Engineer: The target is a phosphoribulokinase/uridine kinase domain-containing protein from Alteromonas: MKVVAISGISGCGKTSLVKTLSHSLSCPSVLFDDFVDDQTYPKDIKKWVTNGANVLDVETPRMDKALLELVSRSEAEYIFVEEPFGKCREPISALIDKVVLLDMPLEICLSRVIQRNIAQSGLDSSENIKQYLVKYNEFLRDAYIKTNMQTRGTSDLILNKVQSVEALEESVIQWLRAGANYQTF

The starting design is a nanobody: QVQLQESGGGVVGPGGSLRLACAFSGRTSSIIISAWFRQTPGEERDFVAAIISKSGLTSYGDFVEGRFTITRDNAKNTVNLQMNFLKPEDTADYYCAASVNSRLGREADYWGQGTQVTVSS

A model of the two together, with the target as the first chain:
């Protein structure tokens, strides 16, 4: 059994890939986004980003406990984890065996976040997008650059080609079945 | 190679307490996760508690309901289970387990021999 993290910035496709892998392989999953709250990131986000956006400051204690319980009970071949930061955060790094980084271009990720906001928000989408873009220009872009740089060093597979979820899934499954002997390109 | 030895099992009345201990020996520095499991005859092993050696992060089975506490002493190479407010349904063989990776349950790398806990009504 292996715990496989799917990592990357918002909009890279990690949630969709985790869900697709979990369904196709009948394996359990844990999603970072289910555990985000107002305590997850430092209160002064701008200062955190200016100081290097250290991913050790990002905390999800309920996710950490949920993953520990799942690895303690599961007999599945894999557990898929949506974890933006690879093996860089404690204590969750102790539970992760492999990291797949979705290293997508920033502009593609931004486009996908905007499209998701339009699809989900309906009448409020314009205001939500404006607020997101203000934050993006102020600090989120720099946070994504800095956190992605921290994540690359612990990544076992890096996928940077813009492809469908199905193509990404095929690549991950082939890599997992080959016993993770492939090097990153 | 790691060896695990449980102690502290016994017979207690309902509402009583016991403290189980598991001593590790051998090449113990590679252990990432330690756990307690329990088993009644004819049933599969059931998860009681786990602890990550380095961080001290813990998780418990739902039936524990705050009554048990797992602790790890890395310097002494022990993992302990304090069991309070014991119920007849807690009667089982209790097993210590340890692993050098994220896997537990039947896939744990090392198992103790077990210690019997009996809660008599």
């Amino acid at each position: 059994m292996k715990v496989v993290a799917i990592s990357g910035i918002s909009g890279c496709g990690k949630t969709s890939l985790v869900k697709t892998l979990s369904h196709s392989l009948s394996c359990p999953s844990v999603l970072f986004d289910d555990f985000v709250d107002d305590q997850t990131y430092p209160k002064d986000i701008k200062k955190w980003v200016t100081n290097g956006a250290n991913v050790l400051d990002v905390e999800t204690p309920r996710m950490d406990k949920a993953l520990l319980e799942l690895v303690s009970r599961s007999e599945a071949e894999y557990i898929f984890v949506e974890e933006p930061f690879g093996k860089c955060r404690e204590p969750i790094s102790a539970l992760i065996d492999k990291v797949v980084l979705l290293d997508m271009p920033l502009e593609i990720c931004l486009s996908r976040v905007i499209q998701r906001n339009i699809a989900q928000s309906g009448l409020d989408s314009s205001e939500n997008i404006k607020q997101y873009l203000v934050k993006y220009n102020e600090f989120l872009r720099d946070a994504y650059i800095k956190t992605n740089m921290q994540t690359r060093g612990t990544s076992d597979l890096i996928l940077n080609k813009v492809q469908s979820v199905e193509a990404l899934e095929e690549s991950v499954i082939q890599w997992l079945r080959a016993g993770a002997n492939y090097q990153t390109f | 190679q790691v060896q695990l030895q449980e102690s502290g099992g016994g017979v207690v009345g309902p509402g009583g307490s016991l403290r189980l201990a598991c001593a590790f020996s051998g090449r113990t520095s590679s252990i990432i996760i330690s756990a307690w499991f329990r088993q009644t005859p004819g049933e599969e092993r059931d998860f009681v508690a786990a602890i990550i050696s380095k961080s001290g992060l813990t998780s418990y089975g739902d039936f524990v309901e705050g009554r048990f506490t797992i602790t790890r002493d890395n310097a002494k190479n022990t993992v302990n289970l304090q069991m309070n407010f014991l119920k007849p349904e807690d009667t089982a063989d209790y097993y210590c387990a340890a692993s050098v990776n994220s896997r537990l349950g039947r896939e744990a790398d090392y198992w103790g021999q077990g210690t019997q806990v009996t809660v008599s009504s």

How does it sit?

Analyst: All structures and outcomes here are computed, not measured, and real binding may differ. Numbering runs sequentially along each chain, without an antibody scheme. The binder's Ile33, Ala50, Ile52, Leu57 and Ser59 gather around the target's helical Leu68. Framework Phe47 rests against target Ser72 and Arg73. In CDR3, Ser102 reaches target Leu95 and Asp97, Leu104 meets target Ser72, and Arg106 forms a salt bridge with target Glu75.

Engineer: The first step is Ile33 to Leu in CDR1, where isoleucine contacts target Leu68. True or false: the variant would outperform the starting design.

Analyst: True, it is predicted to bind better and becomes the incumbent. Leu33 contacts target Leu95 instead. Leucine branches farther from the backbone, which probably suits this part of the hydrophobic patch.

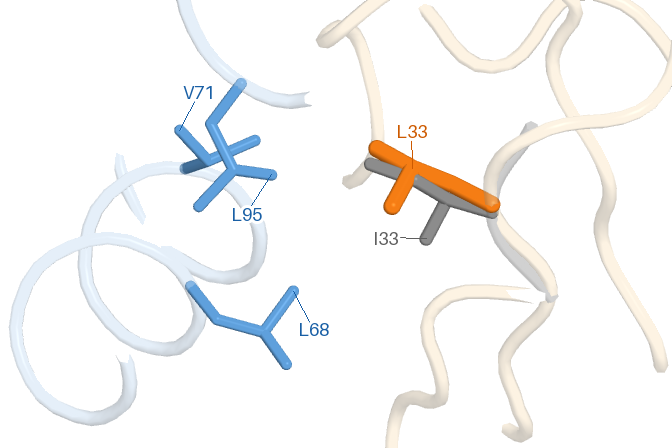
Ile33 to Leu near target Leu68, Val71 and Leu95, with the old side chain gray, the new one orange and target residues blue. In every panel, a dashed line is a polar contact in that particular model; the text goes by what most predictions agree on, which may be fewer bonds.

Engineer: In CDR2, take Ile52 to Ser with Leu57 to Met. Ile52 touches target Leu68 and Leu95, while Leu57 covers target Asp64, Lys65, Leu68 and Pro91. Does this outperform the incumbent?

Analyst: No, it is predicted to underperform badly, and no reliable binding position emerges. Serine removes hydrophobic bulk and methionine adds flexibility, but their effects cannot be separated.

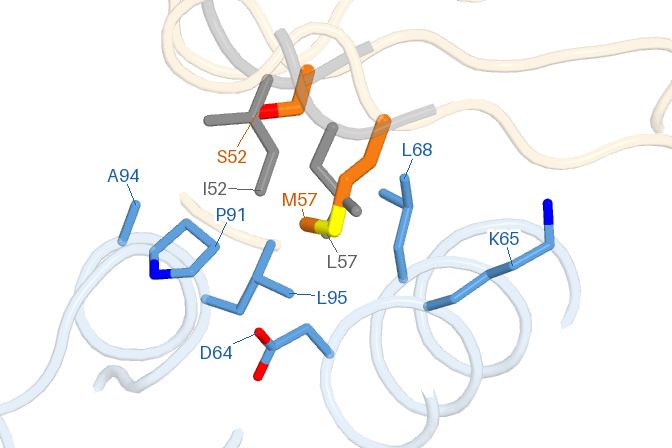
Ile52 to Ser and Leu57 to Met near target Leu68, Pro91 and Leu95.

Engineer: Arg103 in CDR3 only grazes target Met1. What happens if we go with Arg103 to Pro?

Analyst: Predicted binding gets much weaker. Proline merely brushes target Val71, Leu95 and Asp97. Meanwhile Ser102 loses target Leu95, Leu104 loses target Ser72, and Glu107 loses its hydrogen bond to the target's Met1 backbone. Proline's constrained backbone probably distorts the loop.

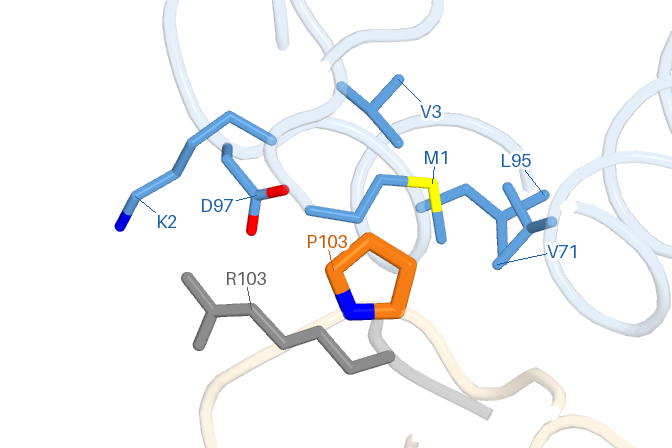
Arg103 to Pro near target Met1, Val71, Leu95 and Asp97.

Engineer: Consider Ser53 to Thr with Ser102 to Pro. Ser53 in CDR2 has no steady contact, while Ser102 touches target Leu95 and hydrogen-bonds to Asp97. Is binding preserved, improved or reduced?

Analyst: Improved, in the prediction, so both mutations join the incumbent. Thr53 also lacks a steady contact. Pro102 gives up the hydrogen bond but lies against target Leu95 and Asp97. Its ring may supply nonpolar surface and steady the loop, though neither mutation can be credited alone.

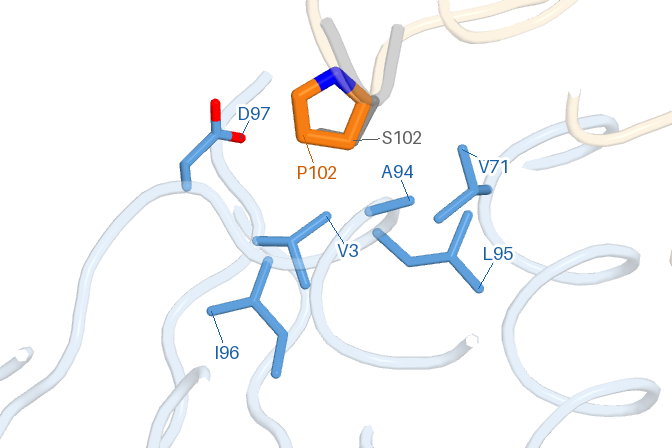
Ser102 to Pro near target Val3, Leu95, Ile96 and Asp97.

Engineer: Now Ile52 to Val with Gly105 to Ser. Ile52 touches target Leu68 and Leu95, and Gly105 in CDR3 skims target Ser72. True or false: this would beat the incumbent.

Analyst: False, the two are expected to tie, so the incumbent stays. Val52 keeps only Leu68, and Ser105 lightly brushes the target from Ser72 to Glu75. Binder Leu33, Ala50 and Glu107 lose their packing against target Leu95, Leu68 and Met1, respectively. The contacts don't explain why that costs so little.

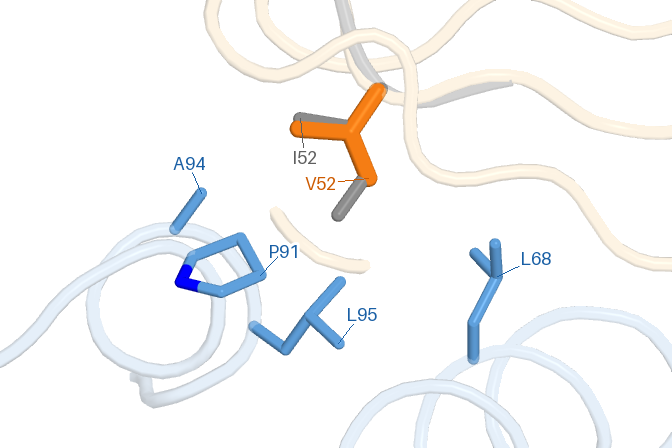
Ile52 to Val near target Leu68 and Leu95.

Engineer: Leu33 and Pro102 both touch target Leu95, and Pro102 also meets Asp97. Does Leu33 to Glu with Pro102 to His outperform the incumbent?

Analyst: No, it is predicted to fall far short, with no dependable placement on the target. Putting charged or polar groups against Leu95 is plausibly costly, though either mutation could be responsible.

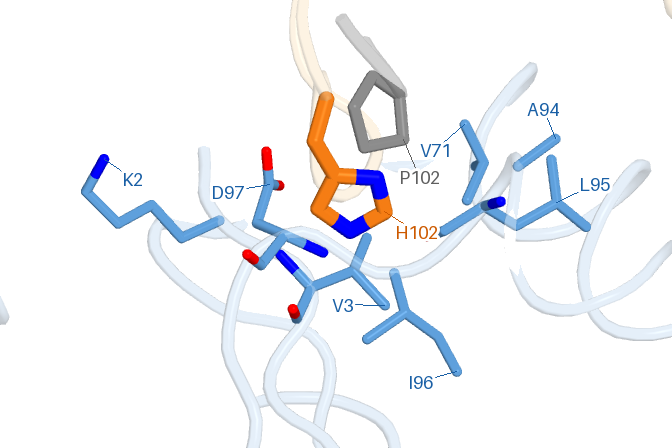
Pro102 to His, laid onto the earlier design's pose, near target Val3, Leu95 and Asp97.

Engineer: Ser55 in CDR2 just brushes target Pro91. What happens with Ser55 to Asn?

Analyst: Modelled binding weakens sharply. Asn55 makes fuller contact with Pro91, while binder Glu107 stops packing against target Met1. The larger amide might shift the binder's seating, but the contacts don't account for so large a drop.

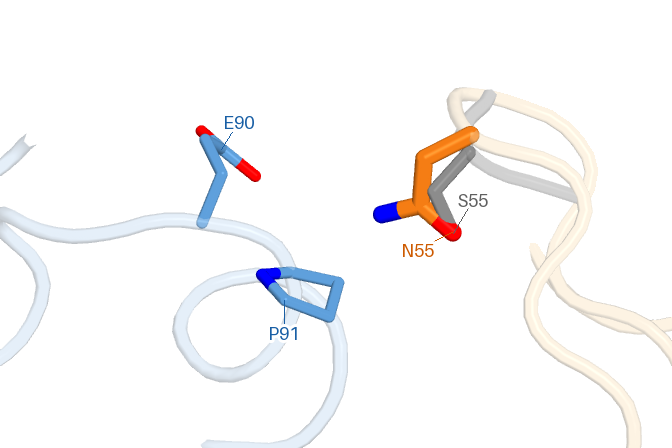
Ser55 to Asn near target Glu90 and Pro91.

Engineer: Pro102 lies against target Leu95 and Asp97. Is binding preserved, improved or reduced following Pro102 to Glu?

Analyst: Greatly reduced, by prediction. Glu102 finds no steady contact, binder Leu33 loses target Leu95, and Leu104 loses target Ser72. Repulsion from Asp97 and the loss of the rigid ring are likely causes.

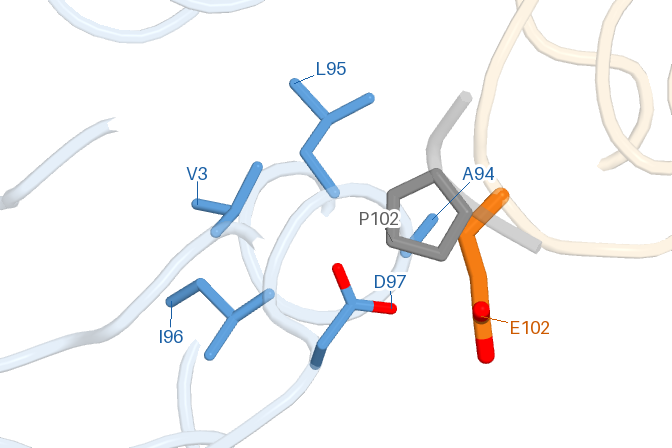
Pro102 to Glu near target Leu95, Ile96 and Asp97.

Engineer: Take Ser59 to Tyr with Arg103 to Met. Ser59 in CDR2 touches target Leu68 and Glu69. In the incumbent, Arg103 hydrogen-bonds to the target's Met1 backbone and forms a salt bridge with Asp97, near the like-charged Lys2. True or false: the variant would do better.

Analyst: False, it is expected to do far worse, and its placement is uncertain. Tyrosine may crowd the helix, and methionine cannot form the salt bridge. Either could matter.

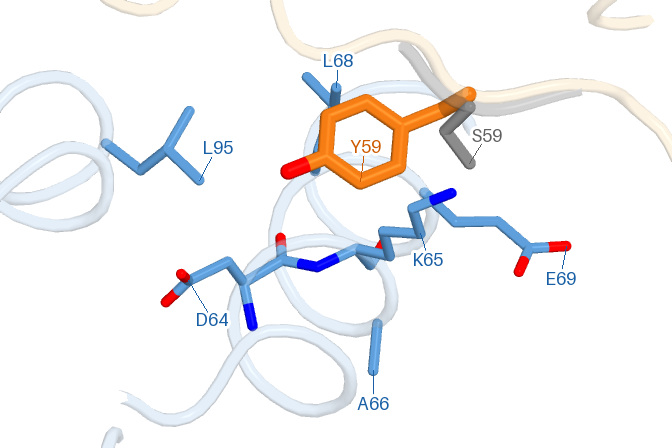
Ser59 to Tyr, laid onto the earlier design's pose, near target Lys65, Leu68 and Glu69.

Engineer: Asn101 in CDR3 has no steady target contact. Does Asn101 to Arg outperform the incumbent?

Analyst: Yes, it is predicted to outperform it and is carried forward. Arg101 only grazes target Asp97, while neighbouring Pro102 gains contact with target Val3. A positive charge near the aspartate may help settle the loop, although no salt bridge from Arg101 appears.

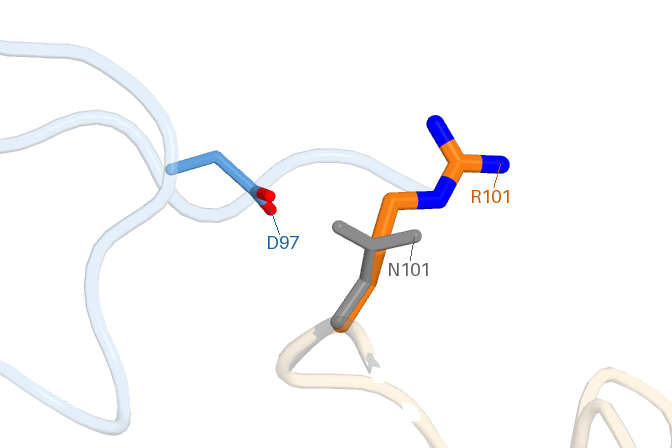
Asn101 to Arg near target Asp97.

Engineer: In this incumbent, Ser55 rests against target Pro91. What happens with Ser55 to Asn here?

Analyst: Predicted binding again gets much weaker. Asn55 keeps Pro91, and binder Glu107 again loses its packing against target Met1. The repeat suggests a preference for the smaller serine, though the mechanism remains unclear.

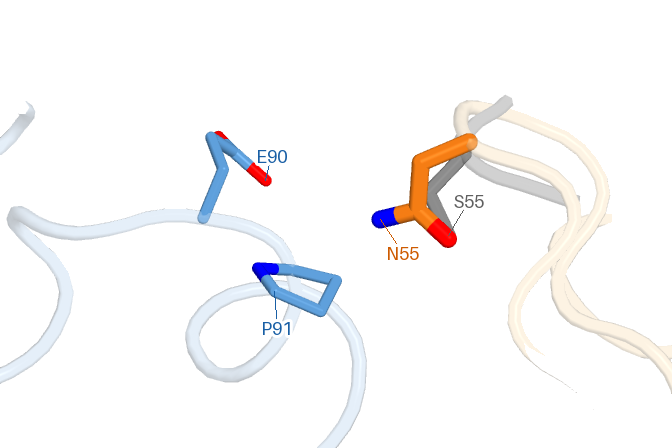
Ser55 to Asn beside target Glu90 and Pro91.

Engineer: Ile52 still spans target Leu68 and Leu95. Is binding preserved, improved or reduced following Ile52 to Val alone?

Analyst: Preserved, as modelled, and the incumbent keeps isoleucine. Val52 holds Leu68, but both it and binder Leu33 lose target Leu95. A smaller hydrophobic residue seems sufficient, perhaps because it still covers Leu68.

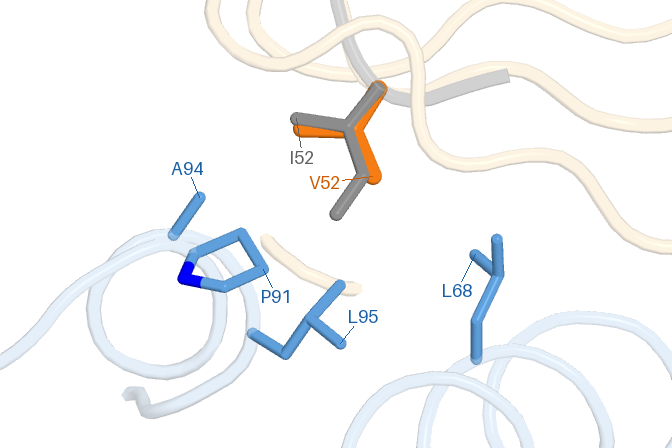
Ile52 to Val near target Leu68, Pro91 and Leu95.

Engineer: Leu57 covers target Asp64, Lys65, Leu68 and Pro91. True or false: Leu57 to Arg would outperform the incumbent.

Analyst: False, it is predicted to underperform. Arg57 forms a salt bridge with target Asp64 and reaches Pro61, but gives up Leu68. Elsewhere, binder Asp46 gains a salt bridge with target Arg73, Phe47 reaches target Glu69 and Ile52 reaches target Pro91, while Pro102 loses target Val3. Exposed charge pairs apparently fail to replace leucine's snug hydrophobic fit.

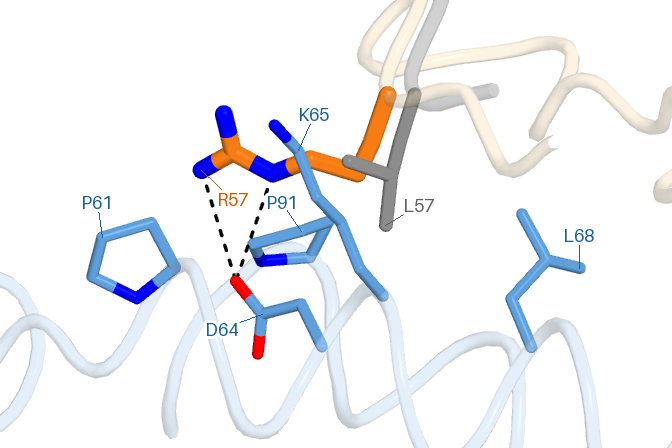
Leu57 to Arg near target Pro61, Asp64, Lys65, Leu68 and Pro91.

Engineer: Starting from that same leucine and its contacts, does Leu57 to Tyr outperform the incumbent?

Analyst: No, its expected binding is far weaker. Tyr57 retains all of leucine's partners and adds hydrogen bonds to the backbone of target Pro61 and Lys65. Those contacts don't explain the loss. As with arginine, a longer side chain with a polar tip may simply fit poorly.

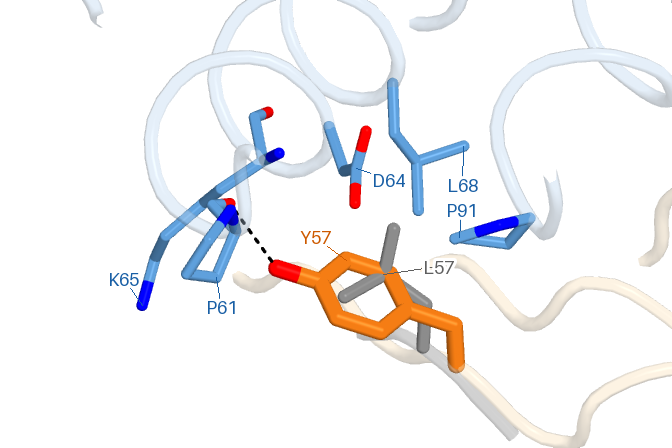
Leu57 to Tyr near target Pro61, Asp64, Lys65, Leu68 and Pro91.

Engineer: Ile32 in CDR1 skims target Ala94, and Ser55 rests against target Pro91. What happens with Ile32 to Leu plus Ser55 to Asn?

Analyst: Computed binding gets much weaker. Leu32 and Ile52 both settle against target Ala94, and Asn55 keeps Pro91, but binder Leu33 loses target Leu95. Asn55 alone gives a similar drop, so it is the likely cause, and Leu32 offers no evident rescue.

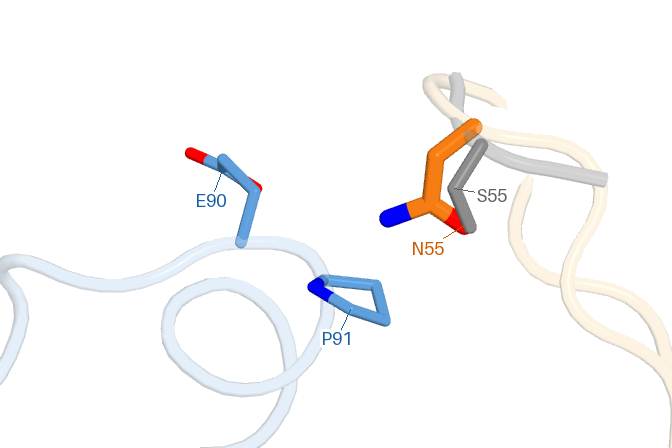
Ser55 to Asn alongside target Glu90 and Pro91.

Engineer: With Ile52 touching target Leu68 and Leu95, and Ser55 touching Pro91, is binding preserved, improved or reduced following Ile52 to Val plus Ser55 to Asn?

Analyst: Reduced, in the prediction. Val52 keeps only Leu68. Asn55 still touches target Pro91 and now hydrogen-bonds to its backbone, while binder Ser59 bonds to the backbone of target Lys65. However, Leu33 loses target Leu95 and Pro102 loses target Val3. The drop is milder than with Asn55 alone, perhaps because valine leaves more room.

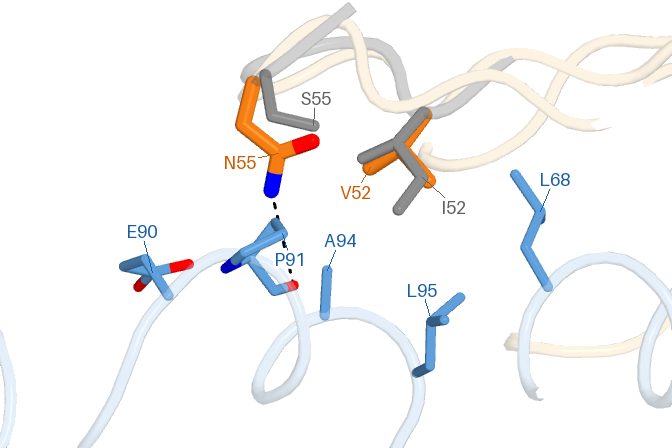
Ile52 to Val and Ser55 to Asn near target Leu68, Pro91 and Leu95.

Engineer: Glu107 in CDR3 lies against target Met1 and hydrogen-bonds to its backbone. True or false: Glu107 to Leu would outperform the incumbent.

Analyst: False, a tie is predicted, and the incumbent stays. Leu107 touches target Met1 and Glu75 without the hydrogen bond. Added nonpolar contact may offset that loss.

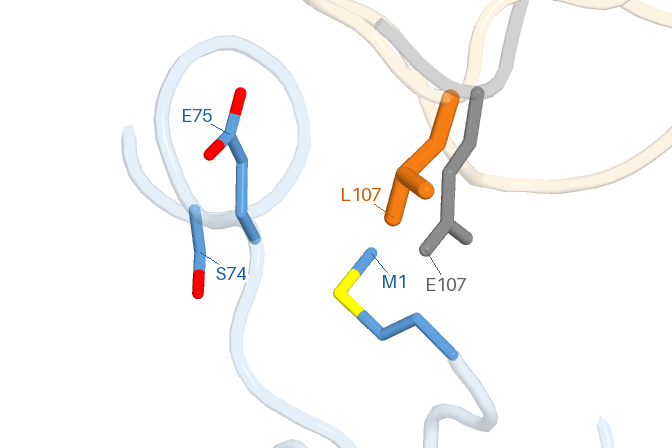
Glu107 to Leu near target Met1, Ser74 and Glu75.

Engineer: Which design is best overall?

Analyst: The one carrying Ile33 to Leu, Ser53 to Thr, Asn101 to Arg and Ser102 to Pro. It has a confidently modelled interface and is predicted to bind far better than the start.

Its sequence is: QVQLQESGGGVVGPGGSLRLACAFSGRTSSIILSAWFRQTPGEERDFVAAIITKSGLTSYGDFVEGRFTITRDNAKNTVNLQMNFLKPEDTADYYCAASVRPRLGREADYWGQGTQVTVSS

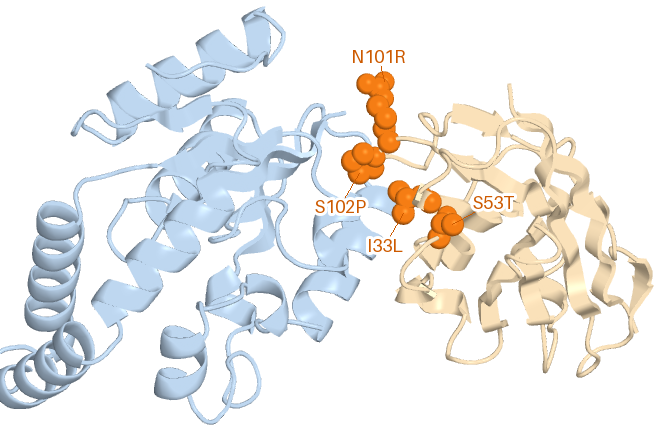
The whole final complex, with the target pale blue, the binder pale orange and side chains that differ from the start as orange spheres.

Engineer: What does this target want from a binder?

Analyst: The predictions favor compact hydrophobic side chains over target Leu68, Pro91 and Leu95: leucine at binder positions 33 and 57, and isoleucine or valine at 52. They favor keeping serine at 55, beside Pro91. In CDR3, the favored design sets Pro102 against target Val3 and Leu95 through Asp97, flanked by arginines at 101 and 103. Binder Phe47 and Leu104 cover target Ser72, Arg106 pairs with target Glu75, and Ala50 and Ser59 border target Leu68, though none of these is tested alone. Position 107 accepts glutamate or leucine.

The predictions argue against asparagine at 55, arginine or tyrosine at 57, glutamate at 102 and proline at 103. Ser52, Met57, Glu33, His102, Tyr59 and Met103 are suspect only as members of poorly performing pairs. Extra hydrogen bonds or salt bridges do not by themselves improve predicted binding here, so the fit over the hydrophobic patch appears to matter more.